# Swapping side chains on a minibinder for SAOUHSC_02093

The binder covered a patch of helices and adjoining loops on SAOUHSC_02093, a UPF0435 protein from Staphylococcus aureus. This surface mixed nonpolar side chains with polar and charged groups.

Target sequence: MAMTNEEKVLAIREKLNIVNQGLLDPEKYKNANEEELTDIYDFVQSRERLSPSEVTAIADALGQLRHE

Starting binder, 94 residues: MSYEEMLEELEEVFGGSPNRLRRDVVEAVKNAKTPEDFVSASKRFLKEQALKEGRYEVLGNIENYERAALEAVKNGNYEQLLYYTVPIVVFGWL

Computed backbone of the complex, before any changes:
Amino acid sequence: MAMTNEEKVLAIREKLNIVNQGLLDPEKYKNANEEELTDIYDFVQSRERLSPSEVTAIADALGQLRHE
Amino acid sequence: MSYEEMLEELEEVFGGSPNRLRRDVVEAVKNAKTPEDFVSASKRFLKEQALKEGRYEVLGNIENYERAALEAVKNGNYEQLLYYTVPIVVFGWL
């Protein structure tokens, strides 16, 4: 049983607990590179808490992965 | 976390960033003497940037941010204020 890209992004979004969930839209990642997205997902899930710097790095990685 | 420590953390995270928006938000808020002034300056900066770029779709997100940020300020929870501020900046312009 494998998680889809969208499911991984949903899990990342939940962990980030951002005010505006629409800022991170799972549908934008359905065609993203699975291996790269899984690396981001694994990093996020490995942490009990994310620092502000880690949140920033996650956003940068997701931005690069999205459509580019 | 004190308000002053929150400001220091924000500058540490964004102040040296290659991303201009992140550096600019630090400049907009660094002299805010009170947490309420911080929220006001943050909202004004983000709204001005959104309008300048024609990003009208994010204006509601900025209003939602302000509401949440003011609640954190009311509760004296400046760590939460930081955790609301960072995502609106880093995800709002993806």

Every structure and outcome here was computed, and none was confirmed by experiment. Each round made one or two swaps in the best binder so far, called the template.

## Round 1: V13T + Y83W

Binder V13, in helix 1, rested against target P52 and S53. Binder Y83, in helix 5, touched target P52 and hydrogen-bonded to the backbone of target L50. In predicted binding, the pair was a step backward from the template and was dropped.

T13 kept only target P52, while W83 lay against target L50 and V55 without the hydrogen bond. Losing the tyrosine hydroxyl may have mattered, though neither swap was tested alone.

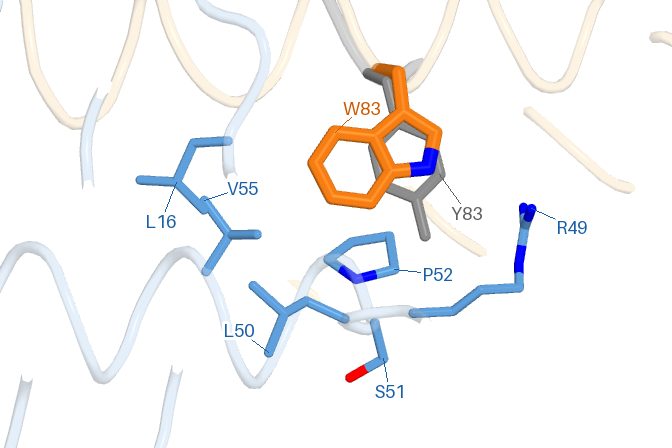
Y83W near target L50, P52 and V55, with the old side chain gray, the new one orange and target residues blue. Here and below, any dashes link polar atoms that lie close in one sampled model; the description keeps to bonds found in a majority of the models.

## Round 2: F91Y + G92V

In binder helix 5, F91 nestled among target L16, L23, L24 and A59, and G92 grazed target L23. Judged against the template, these swaps conferred greatly diminished binding in the model and were discarded.

Y91 traded target L24 for I18, V92 pressed on target L23, and binder Y83 and V86 lost contacts. A hydroxyl in a greasy pocket, or extra bulk beside it, may have shifted the helix.

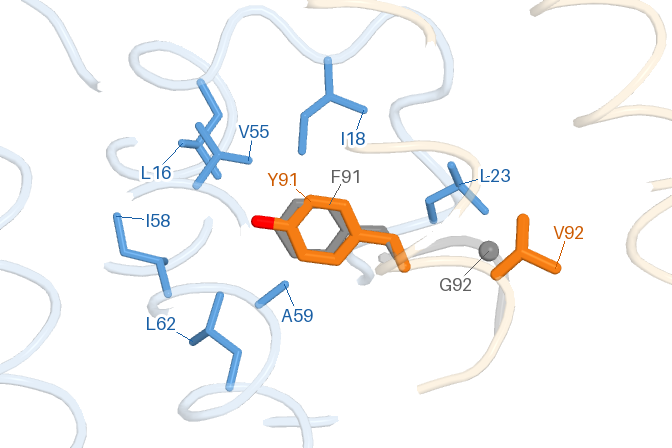
F91Y + G92V beside target L16, I18, L23 and A59.

## Round 3: E8R + P87N

Binder E8, in helix 1, had no lasting target contact, while P87, in helix 5, leaned on target I18. In this variant, the predicted bond with the target was stronger, and it became the template.

R8 made no stable contact, but N87 reached target I18 and V19. Binder Y83 moved its hydrogen bond to the backbone of target L16 and exchanged target P52 for V55. Proline strains helices, so its removal plausibly let helix 5 settle, although R8 may have contributed.

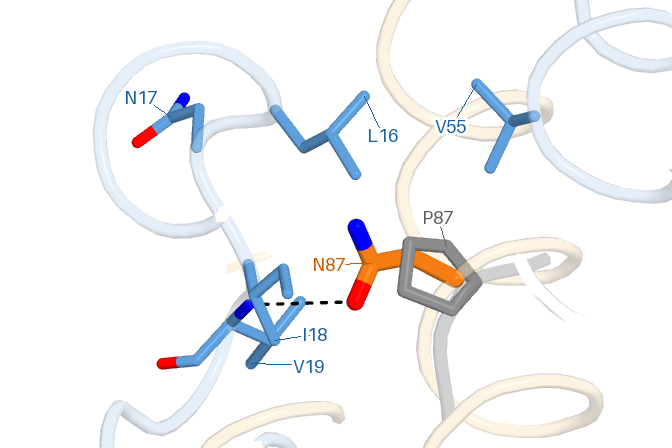
P87N beside target L16, I18 and V19.

## Round 4: P18S + V25F

Neither binder P18, in a loop, nor V25, in helix 2, consistently touched the target. With both swaps, the binder was predicted to bind less tightly, so the template stood.

The new residues also stayed off the interface, and binder A68 and L94 gained packing. The contacts did not explain the loss.

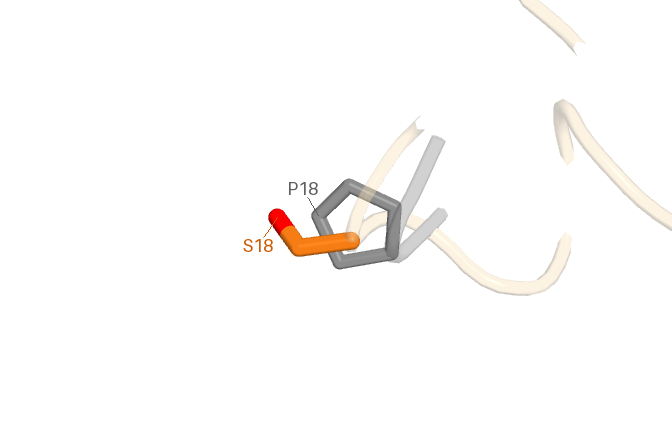
P18S, with no target residue near enough to draw.

## Round 5: N64A

Binder N64, in helix 4, only brushed target V19 and N20. The computed binding verdict on N64A was a slight worsening, and asparagine stayed.

A64 retained just a faint touch on target V19. Alanine cannot form side-chain hydrogen bonds, so it may have forfeited an occasional one with target N20.

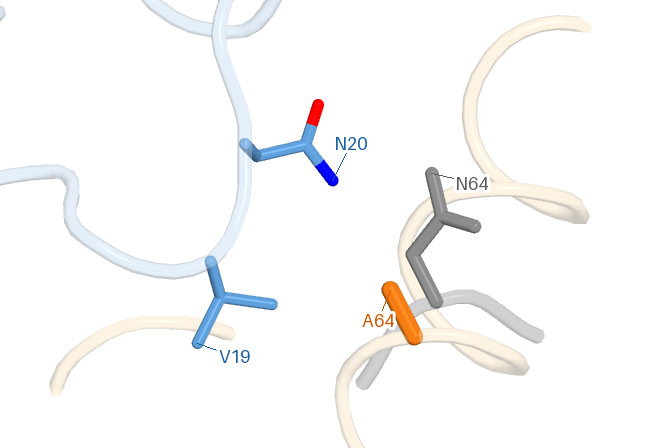
N64A beside target V19 and N20.

## Round 6: N87Q

Binder N87 sat against target I18 and V19 before this swap lengthened it by one carbon. Predicted affinity worsened slightly, and the template kept N87.

Q87 hydrogen-bonded to the backbone of target L16 and held I18 but lost V19. The longer, more flexible amide perhaps fitted less snugly, despite its new bond.

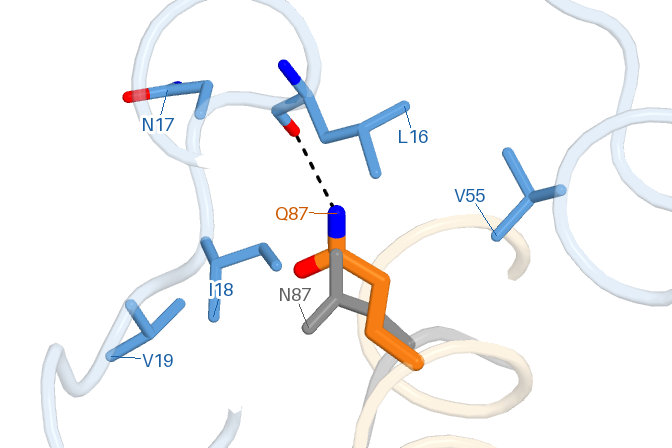
N87Q near target L16, I18 and V19.

## Round 7: F14L + V25F

Binder F14, in helix 1, skimmed target T56, and V25 had no regular partner on the target. In modelled binding, the pair was neither a gain nor a loss and was not kept.

L14 still skimmed target T56 and F25 remained uninvolved, suggesting that both positions were peripheral. This also cast suspicion on P18S in round 4, without isolating it.

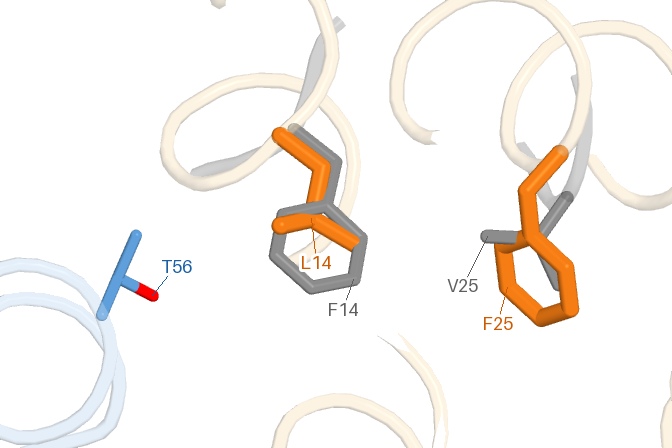
F14L + V25F, with target T56.

## Round 8: F14L + L51K

The swap at binder F14, lightly touching target T56, now accompanied one at L51, a helix 3 residue outside the interface. Against the template, they conferred essentially no change in predicted binding and were set aside.

L14 kept the light touch and K51 found no target partner, so position 14 seemed not to need its ring.

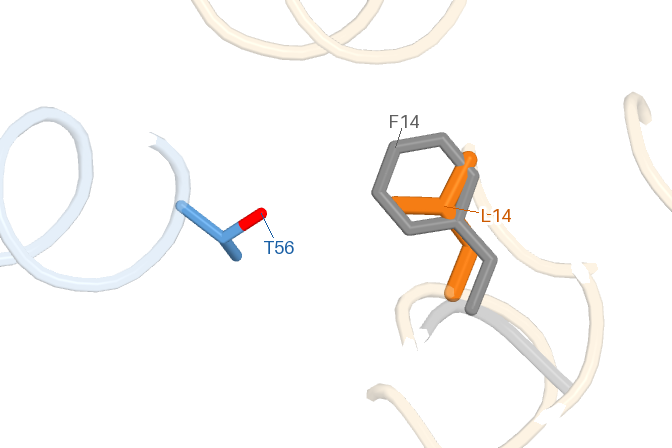
F14L beside target T56.

## Round 9: Y84I + V90Q

In binder helix 5, Y84 covered target V19, and V90 fitted against target T56 and A59. In this variant, the computed association was far weaker, and the template was retained.

The binder could not be placed reliably, leaving no new contacts to interpret. Losing an aromatic face or forcing a long polar group into a small nonpolar site could each have been responsible.

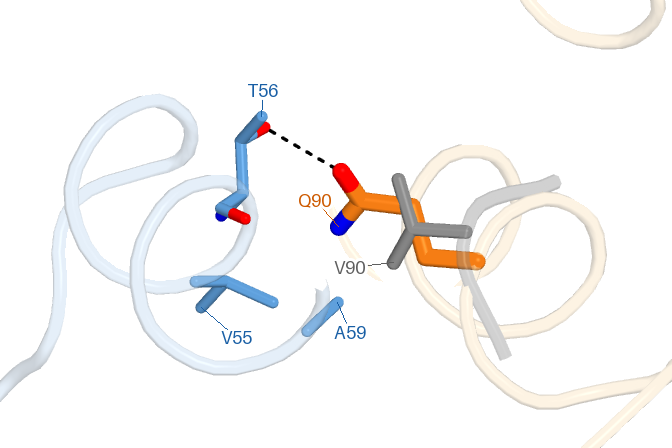
V90Q with target V55, T56 and A59.

## Round 10: E71R + G92A

Binder E71, in helix 4, made no persistent contact, and G92 just reached target L23. With these swaps, the modelled binder appeared to bind about as tightly, and neither was adopted.

R71 remained unengaged, and A92 only grazed target L23. Position 92 apparently had room for a methyl group, which left the role of the larger valine in round 2 unsettled.

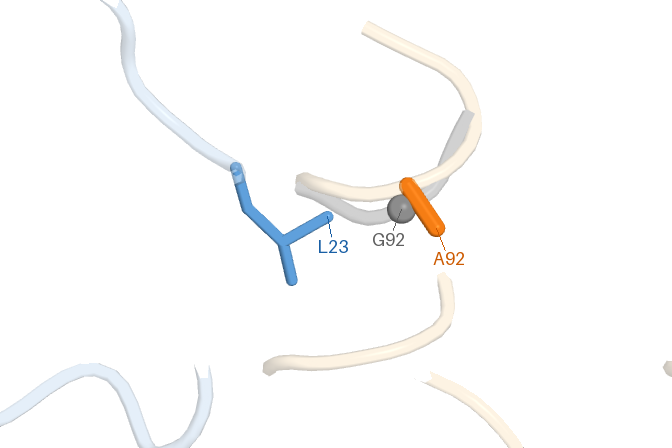
G92A beside target L23.

## Round 11: N61H

Binder N61, in helix 4, lay against target N20 and L23. The predicted verdict on binding was a slight improvement, and N61H entered the template.

H61 hydrogen-bonded to target N20 through both backbone and side chain, and packed against N20, G22 and L23. Its ring probably covered this stretch more fully while still offering polar atoms.

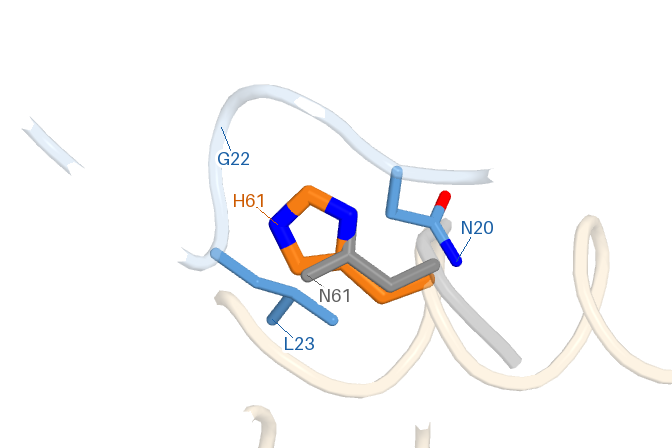
N61H beside target N20, G22 and L23.

## Round 12: N31G + H61D

Binder N31 occupied a loop without stable target contact, while H61 engaged target N20, G22 and L23. Expected affinity improved slightly, and both swaps were carried forward.

D61 kept the backbone hydrogen bond to target N20 and the packing on N20 and L23, but lost the side-chain bond and the G22 contact. G31 found no partner, while binder N87 regained target I18. The gain had no clear source, but histidine's extra contacts seemed dispensable.

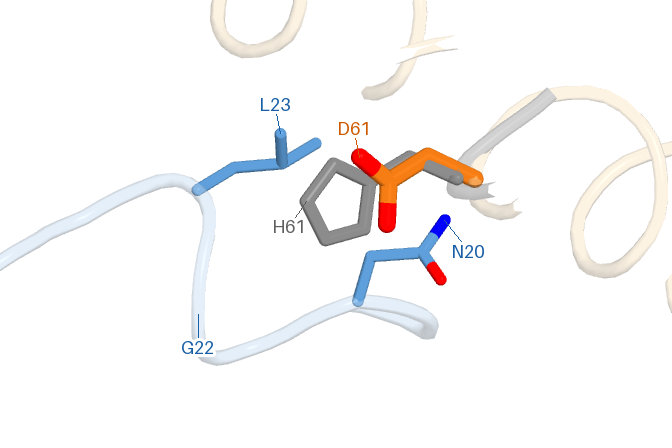
H61D beside target N20, G22 and L23.

## Round 13: L94W

The binder's terminal L94 touched target A59 and G63 and made a backbone hydrogen bond to target R66. For predicted binding, L94W was neither an advance nor a setback, so leucine remained.

W94 spread over target L24, A59, L62, G63 and R66 but lacked the hydrogen bond. Broader packing may simply have offset that loss.

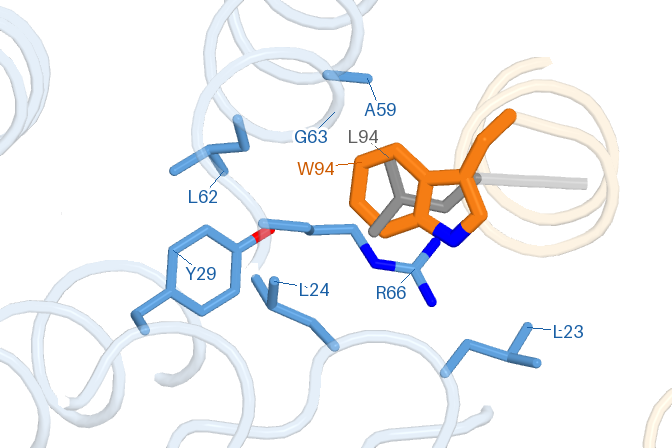
L94W among target L24, A59, L62, G63 and R66.

## Round 14: N77D + Y83R

Binder N77, in a loop, had no settled contact, while Y83 bonded to the backbone of target L16 and rested on target V55. Compared with the template, the pair conferred diminished predicted binding and was dropped.

D77 stayed uninvolved. R83 lost both tyrosine contacts and sat near target R49, while binder A68, Y84 and N87 lost their packing. Repulsion between the two arginines was a likely contributor.

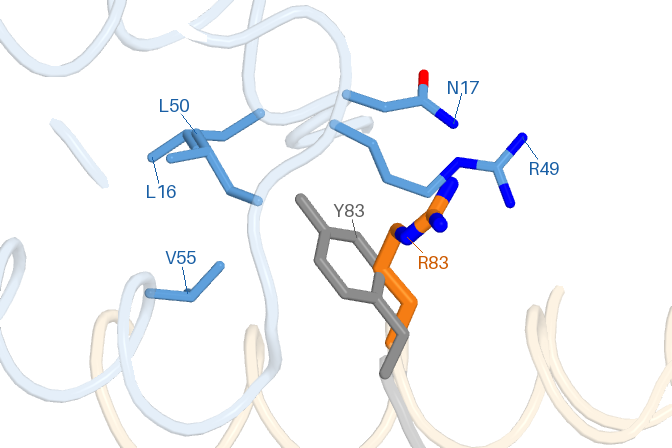
Y83R near target L16, R49 and V55.

## The final design and what the target wants

The best design came from round 12 and carried E8R + N31G + N61D + P87N. It was predicted to bind far better than the start, with a confidently modelled interface.

Final sequence: MSYEEMLRELEEVFGGSPNRLRRDVVEAVKGAKTPEDFVSASKRFLKEQALKEGRYEVLGDIENYERAALEAVKNGNYEQLLYYTVNIVVFGWL

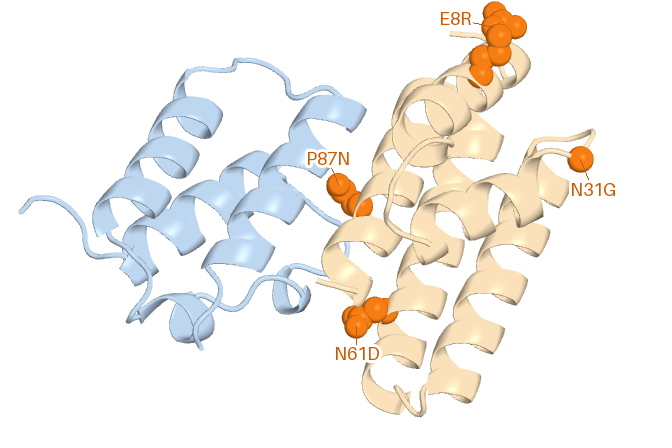
The final complex, with the target pale blue, the binder pale orange and side chains that differ from the start as orange spheres.

The predictions favored a largely nonpolar face on binder helix 5: F91 among target L16, I18, L23, V55 and A59, compact V90 on target T56 and A59, and aromatic Y84 on target V19. They also favored tyrosine at binder position 83, bonding to target backbone, and a short amide at 87. Much of this evidence came from paired swaps.

Around that core, the preferred binder placed polar D61 and N64 by target N20 and L94 by target A59, and kept an untested salt bridge from R22 to target D60. The predictions argued against positive charge near target R49 and, tentatively, against added polarity or substantial bulk at binder positions 90 to 92. Extra contacts alone did not reliably improve predicted binding.